# Designing a minibinder against a gastropod ferroxidase

The target was a ferroxidase from Gastropoda, with the sequence: MELHTASKKQLTPSPQSVISAEEYENLVADTLVSLAECFEDLPEKINCSKDYDVTYHDGVLTISLGGSLGTYVINKQSPNRQIWLSSPKSGPKRYDYEDGRWIYHRGREGLHSLLEKELSEILQTPINLSSCFCYS

The starting binder had the sequence: MSREELERELEELLRLYKEAFERLRRIRNPPPELRESIDELILAIYRTYFFAVRAKAAGEISEELGRRFDEFILDFNEVVDRYEREVSQ

In silico complex, binder last:
Amino acid sequence: MELHTASKKQLTPSPQSVISAEEYENLVADTLVSLAECFEDLPEKINCSKDYDVTYHDGVLTISLGGSLGTYVINKQSPNRQIWLSSPKSGPKRYDYEDGRWIYHRGREGLHSLLEKELSEILQTPINLSSCFCYS
Amino acid sequence: MSREELERELEELLRLYKEAFERLRRIRNPPPELRESIDELILAIYRTYFFAVRAKAAGEISEELGRRFDEFILDFNEVVDRYEREVSQ
Repeated sequence: MELHTASKKQLTPSPQSVISAEEYENLVADTLVSLAECFEDLPEKINCSKDYDVTYHDGVLTISLGGSLGTYVINKQSPNRQIWLSSPKSGPKRYDYEDGRWIYHRGREGLHSLLEKELSEILQTPINLSSCFCYS
Repeated sequence: MSREELERELEELLRLYKEAFERLRRIRNPPPELRESIDELILAIYRTYFFAVRAKAAGEISEELGRRFDEFILDFNEVVDRYEREVSQ
């Protein structure tokens, strides 16, 4: 995976994209755990489907919205030092760590911003992730 | 479906997607009439990958098959990144 490091530098070079593997593992774990906690608590704050379900293990966070609303999958991608997202609304996205947050590699939108926007539309109520790690 | 059936189906999908990947890898600067088909294939492959990720995490497929999907998707993603750059020019 040494080619991965060179490719990452060519694609999205920044001082914060040159984090160690250990730093990455800590950042991604904290990010996914805090997102899992936020989404596990969501039914206490809003009316969710009876089939709503959140699971997190082995670096994979799954948010099943229930019925035909779809499933979000968010997983670590350690060789690329990224977070990968499968969105039922906007498809697959890949995020790089930059300046304290996870940024879409082809643009400037953050992971948390995209989740807030899409889930607010799908669930028809404002979704706030400001308590989550690496929110910005 | 049984775990054996799921394992066999995902192995066959991986084989088919590796063949499709080899064809996709050869296509450069695809004309607009091909882009819808390429986009559909890319989406199908990522959807299958994410299904395999969930299945591995849940213990529904072998670690070995999960590893093969992990290896494949990294190579595929490099070609997808190239494709996305080409169509955005």

All structures and changes in binding described here were predicted by computation, and none was measured.

## The aromatic centre and its surroundings

The first step combined the replacements F50W, A58R and N77D in the binder, and predicted binding was improved. Trp50, in helix 2, kept the contacts that phenylalanine had made with target Val73, Trp84, Leu85 and Ser86. It also reached Pro92 and formed a hydrogen bond to Asn75, as a larger ring with an NH group can. In helix 3, Asp77 stayed against target Trp84 and Arg94, while the hydrogen bond from Asn77 to Arg94 became a salt bridge. Position 58 made no consistent contact before or after. The gain could not be assigned to any one replacement, and all three were carried forward as the baseline.

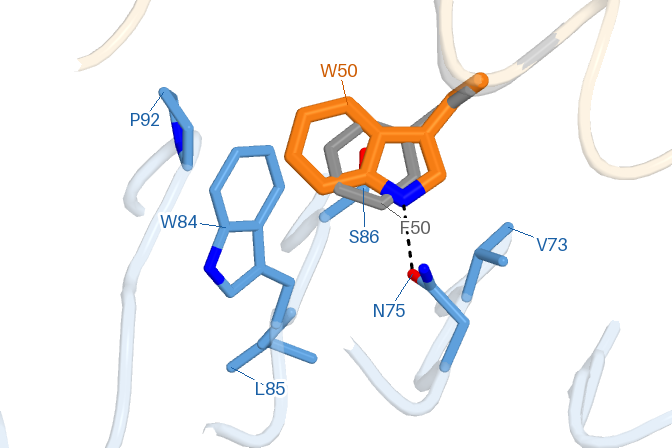
F50W, with the old side chain in gray, the new one in orange, and target Val73, Asn75, Trp84, Leu85, Ser86 and Pro92 in blue. The close-ups each come from a single predicted structure, whose polar contacts are dashed; the text follows the consensus of the predictions, so the two can differ.

Y49S was predicted to weaken binding severely. Binder Tyr49, in helix 2, had rested against target Trp84 and formed hydrogen bonds to Asn75 and Gln77, whereas the serine variant could not be placed reliably on the target. Serine retains a hydroxyl but probably holds it too close to the backbone, and it has no ring to offer Trp84.

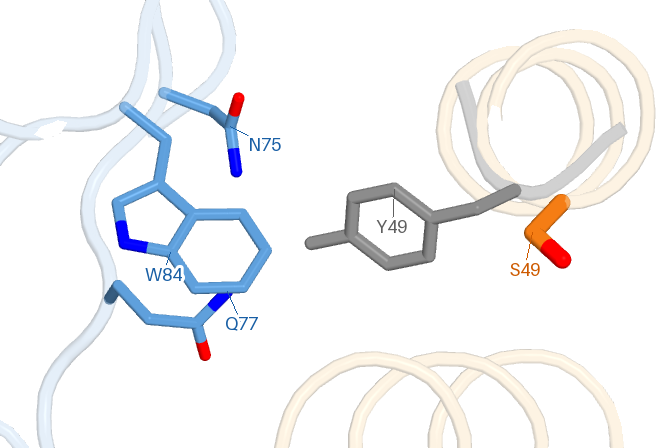
Y49S laid onto the baseline pose, with target Asn75, Gln77 and Trp84.

With L74F, the modelled interface deteriorated sharply. Leu74, in binder helix 3, had fitted against target Gln77, Pro79 and Trp84, and with phenylalanine the binding arrangement became uncertain. Both residues are hydrophobic, so the site appeared to be sensitive to shape.

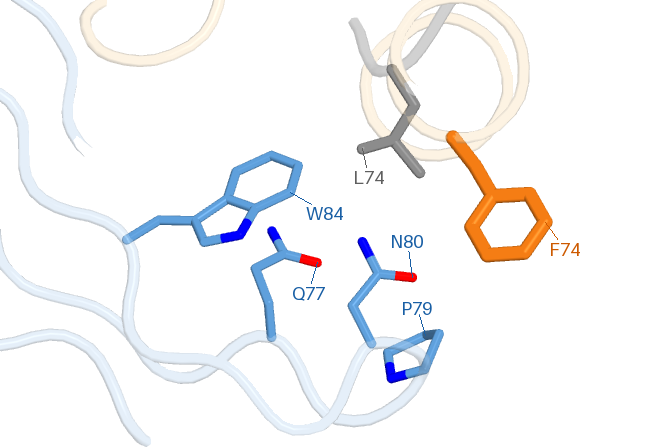
L74F beside target Gln77, Pro79, Asn80 and Trp84.

The next step made Y49F, R54K and V80A together, and predicted binding was greatly reduced. Binder Phe49 still lay against target Trp84 but, lacking a hydroxyl, lost the hydrogen bonds to Asn75 and Gln77. Lys54 kept the arginine's contact with target Val73, and Ala80 gave up the valine's marginal contact with target Arg94. The missing hydrogen bonds were the most obvious explanation, although the replacements were not separated.

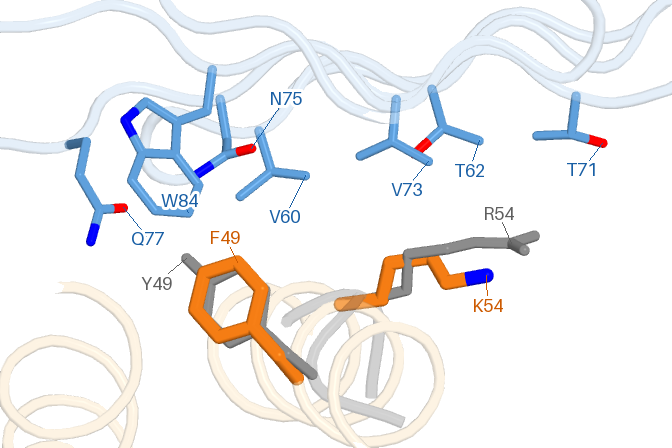
Y49F and R54K, with target residues including Val60, Val73, Asn75, Gln77 and Trp84.

R54Q alone was predicted to be highly damaging. Binder Arg54, in helix 2, had leaned on target Val73, and the glutamine variant had no dependable position on the target. Arginine's long aliphatic stem may suit a valine neighbour, but that modest contact did not fully explain so large a loss.

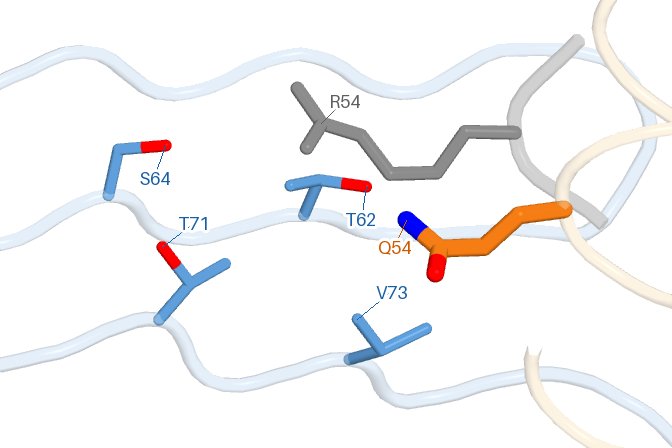
R54Q near target Thr62, Ser64, Thr71 and Val73.

## The surfaces around target Pro92 and Pro79

Predicted binding fell steeply with Y46R. Binder Tyr46, in helix 2, had covered target Pro92 and formed a hydrogen bond to Arg94; with arginine, the model of the complex was unreliable. Aromatic rings sit well against proline, and this replacement probably both removed that pairing and brought a positive charge close to Arg94.

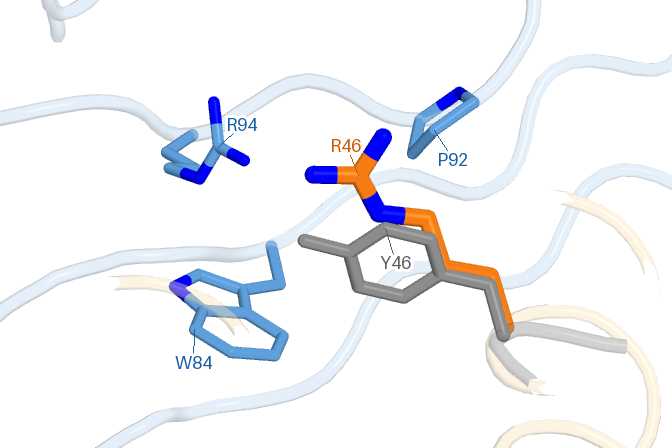
Y46R laid onto the baseline pose, with target Trp84, Pro92 and Arg94.

L74P was also predicted to weaken binding greatly. No trustworthy arrangement emerged in place of the one in which the leucine met target Gln77, Pro79 and Trp84. Proline lacks both leucine's reach and a backbone NH, so it may have distorted binder helix 3 as well.

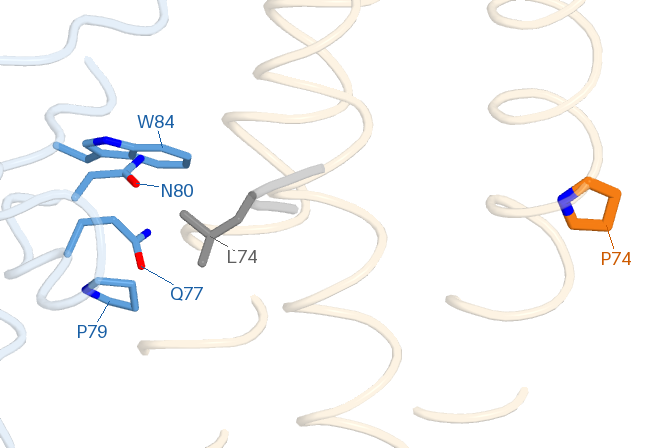
L74P laid onto the baseline pose, with target Gln77, Pro79, Asn80 and Trp84.

When L43Y, Y46K and L74F were combined, the modelled interface deteriorated badly, and the binder's placement became doubtful. Binder Leu43 had only grazed target Pro92, while Tyr46 had made a firmer contact there and Leu74 had lain by Pro79. Since L74F had been highly damaging by itself in the predictions, this step said little about the other two replacements.

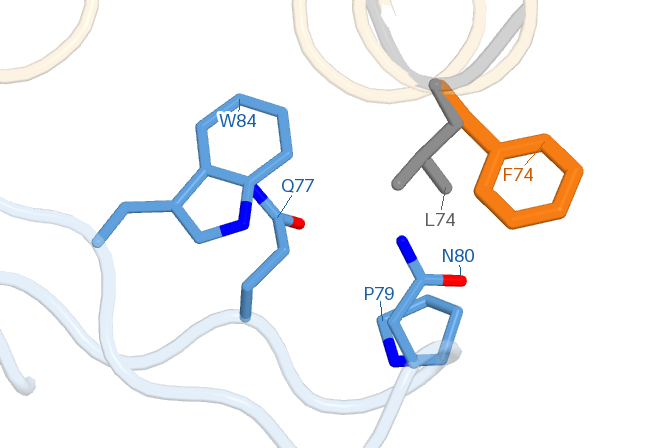
L74F from the combined variant, laid onto the baseline pose with target Gln77, Pro79, Asn80 and Trp84.

D70M was predicted to strengthen binding. Asp70, in binder helix 3, had made no persistent contact, whereas methionine reached target Pro79. Its flexible, nonpolar side chain probably extended the hydrophobic patch formed by Leu74, one helical turn away. This variant became the baseline.

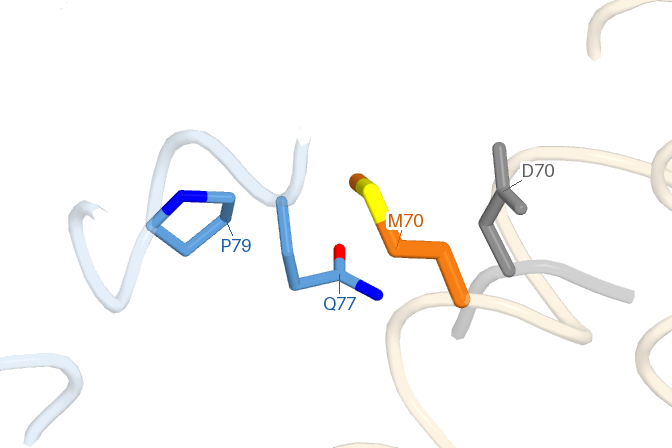
D70M beside target Gln77 and Pro79.

With L74Y, predicted binding was greatly reduced. Binder Tyr74 met target Asn80 instead of Gln77, Pro79 and Trp84, and binder Met70 picked up a contact with Gln77. The ring apparently could not occupy the leucine's place, which agreed with the result for phenylalanine.

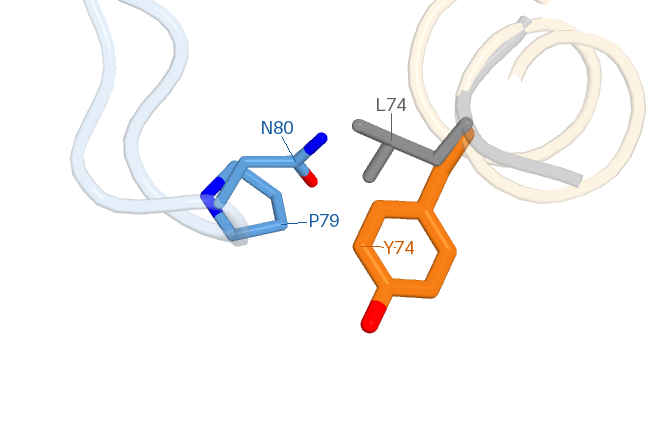
L74Y with target Pro79 and Asn80, the old binder laid onto the new pose.

## The helix 2 face and the edges of the site

The combination of Y46F, Y49E and R54H was predicted to be severely damaging. In the baseline, these binder positions had engaged, respectively, target Pro92; Asn75, Gln77 and Trp84; and Val73. The variant could not be positioned with confidence. Phe46 preserved a ring, but Glu49 discarded one and His54 lacked arginine's long stem, so the latter two were plausible, though unproven, causes.

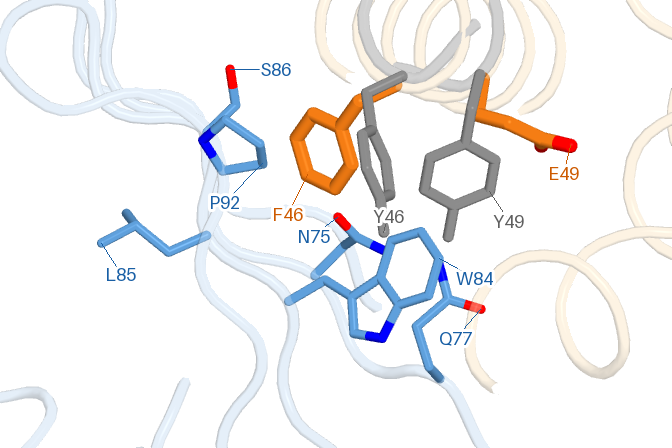
Y46F and Y49E, with target Asn75, Gln77, Trp84, Leu85, Ser86 and Pro92.

K56H made the modelled interface deteriorate markedly. Binder Lys56, in helix 2, had formed a salt bridge with target Asp58, and with histidine the arrangement of the complex was uncertain. Histidine is shorter and mostly uncharged at neutral pH, so it probably could not maintain that pairing.

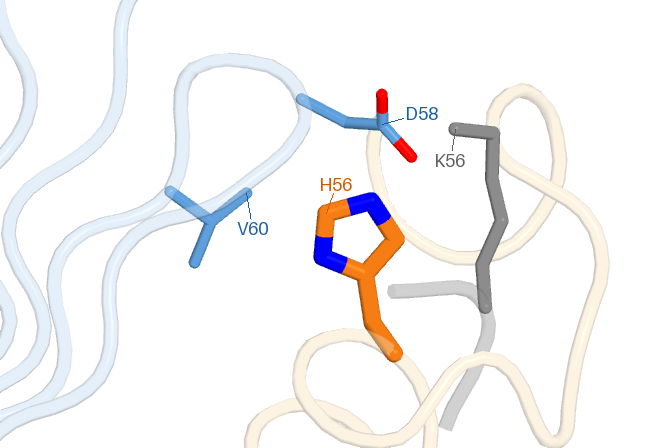
K56H beside target Asp58 and Val60.

M70E was predicted to weaken binding substantially. Binder Met70 had rested on target Pro79, and the glutamate variant gave no reliable complex. Together with the earlier gain on replacing aspartate, this suggested that the proline surface preferred a nonpolar neighbour to a carboxylate.

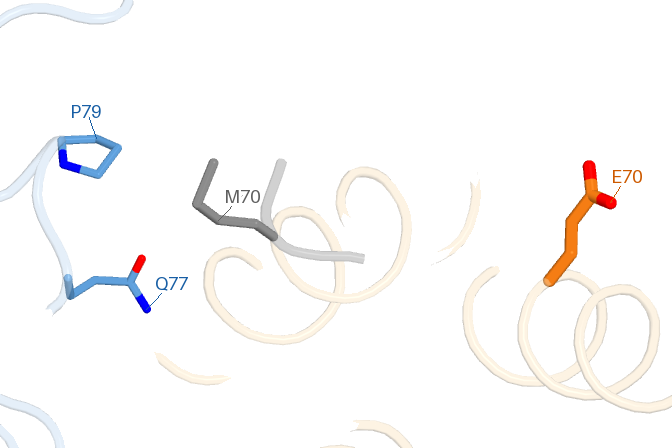
M70E laid onto the baseline pose, with target Gln77 and Pro79.

## Helix 3 and its polar and nonpolar partners

With D77E, predicted binding was reduced. Binder Glu77 retained the contacts with target Trp84 and Arg94, including the salt bridge. Binder Ala57 even gained a contact with target His57, and binder Asp81 a salt bridge with Arg94. These contacts did not account for the loss, although the longer, more flexible side chain may have fitted less well.

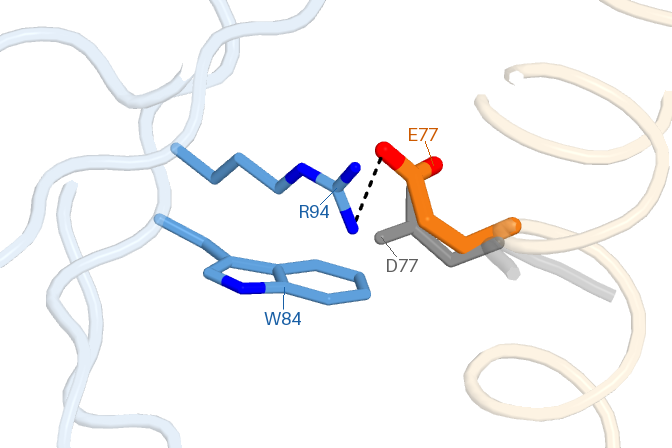
D77E beside target Trp84 and Arg94.

Y49R, I73Q and L74I together were predicted to be very damaging, and the binder's position became unreliable. Binder Tyr49, Ile73 and Leu74 had all touched target Trp84. The step removed the tyrosine's ring and hydroxyl, made position 73 polar and moved the branch point of residue 74 towards the backbone. Any of these could have disturbed the fit around the tryptophan.

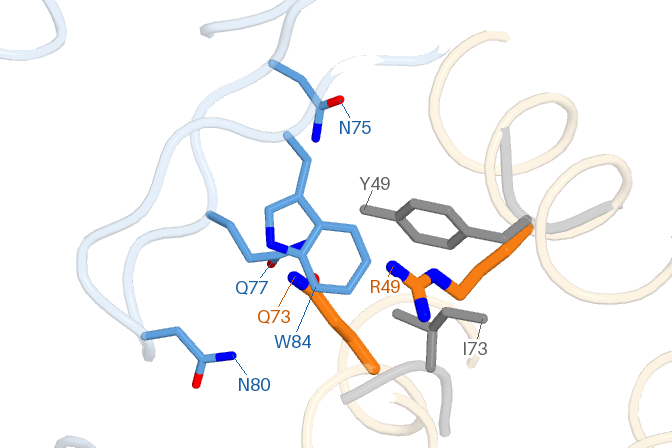
Y49R and I73Q laid onto the baseline pose, with target Asn75, Gln77, Asn80 and Trp84.

The replacements D75Y, D81K and E84Q greatly reduced predicted binding. Binder Asp75 had formed a salt bridge with target Lys9, while binder Asp81 and Glu84 had paired with target Arg106. No dependable complex was obtained for the variant. Removing these acids, and reversing the charge of one, probably spoiled the match to the target's basic residues, though their separate shares were unknown.

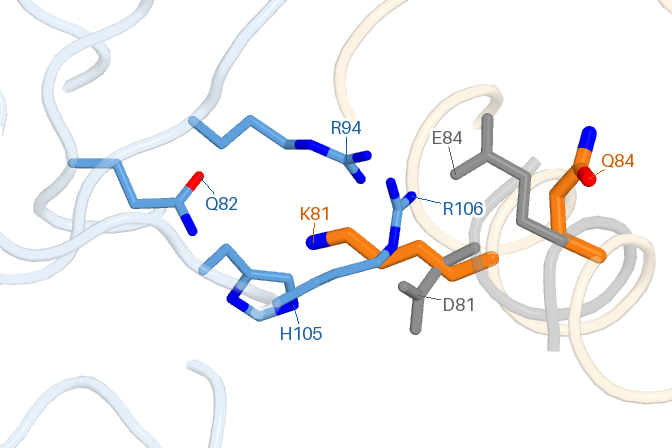
D81K and E84Q laid onto the baseline pose, with target Gln82, Arg94, His105 and Arg106.

E84R by itself was predicted to weaken binding sharply. The salt bridge to target Arg106 disappeared, and binder Arg84 found no lasting partner, as would be expected if the two positive charges repelled each other. New contacts from binder Ala57 to target His57 and from binder Asp81 to target Arg94 did not compensate.

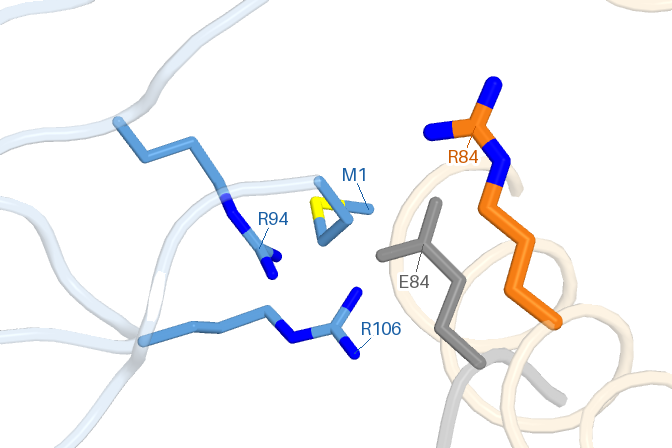
E84R with target Met1, Arg94 and Arg106.

With D75N, the modelled interface deteriorated considerably. Binder Asn75 lost the salt bridge and side-chain contact with target Lys9, the binder shifted on the target, and Met70 no longer touched target Pro79. Because asparagine is nearly the same size as aspartate, the negative charge seemed to have helped hold the binder in place.

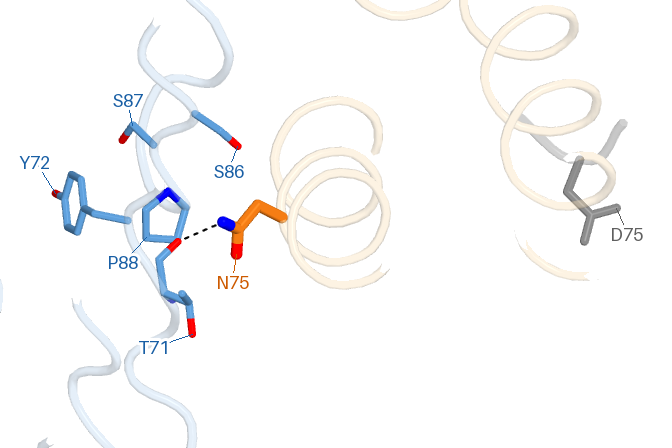
D75N with target Thr71, Tyr72, Ser86, Ser87 and Pro88, the old binder laid onto the new pose.

L74K was predicted to be strongly damaging. The complex could no longer be modelled reliably once a charged chain replaced the leucine beside target Gln77, Pro79 and Trp84. Along with the phenylalanine, proline and tyrosine variants, this suggested that the site called for both leucine's shape and its nonpolar character.

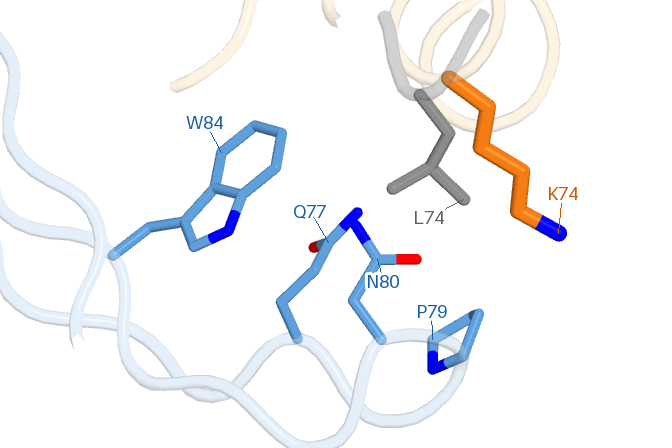
L74K beside target Gln77, Pro79, Asn80 and Trp84.

## The interface as a whole

The best design carried F50W, A58R, D70M and N77D. Its predicted binding was greatly improved over the start, and its interface was modelled with confidence.

Its sequence was: MSREELERELEELLRLYKEAFERLRRIRNPPPELRESIDELILAIYRTYWFAVRAKARGEISEELGRRFMEFILDFDEVVDRYEREVSQ

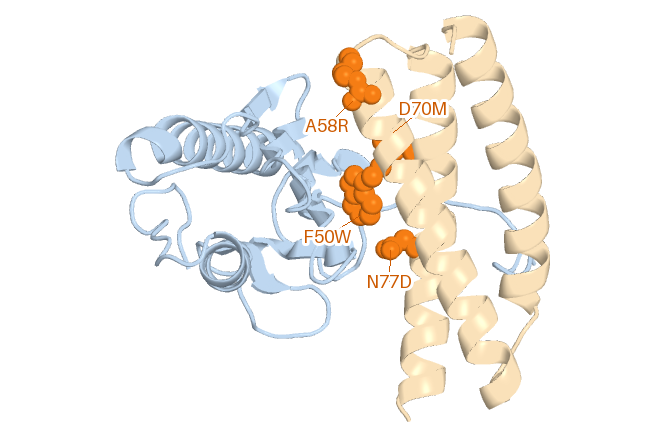
The whole final complex, with the target in pale blue, the binder in pale orange and the side chains that differ from the start as orange spheres.

At the centre, the predictions favored aromatic residues on binder helix 2: Tyr46 against target Pro92, Tyr49 against Trp84 with its hydroxyl reaching Asn75 and Gln77, and Trp50 across the target's strands, although tryptophan was never tested alone. Binder Val53 and Ala57 covered target Val60, and Arg54 lay against Val73. On helix 3, the favored surface was nonpolar, with Met70 at target Pro79, Ile73 at Trp84 and, specifically, leucine at position 74 touching both.

Around this centre, the predictions favored complementary charges: binder Lys56 for target Asp58, Asp75 for Lys9, Asp77 rather than glutamate for Arg94, and Asp81 and Glu84 for Arg106. Binder Glu63 remained close to the like-charged target Asp58 and was not varied. The predictions argued against shortening Tyr49 or Arg54, placing positive charge near the target's arginines, neutralising a salt-bridge partner, putting an acid at position 70, or introducing a ring or a charge at position 74.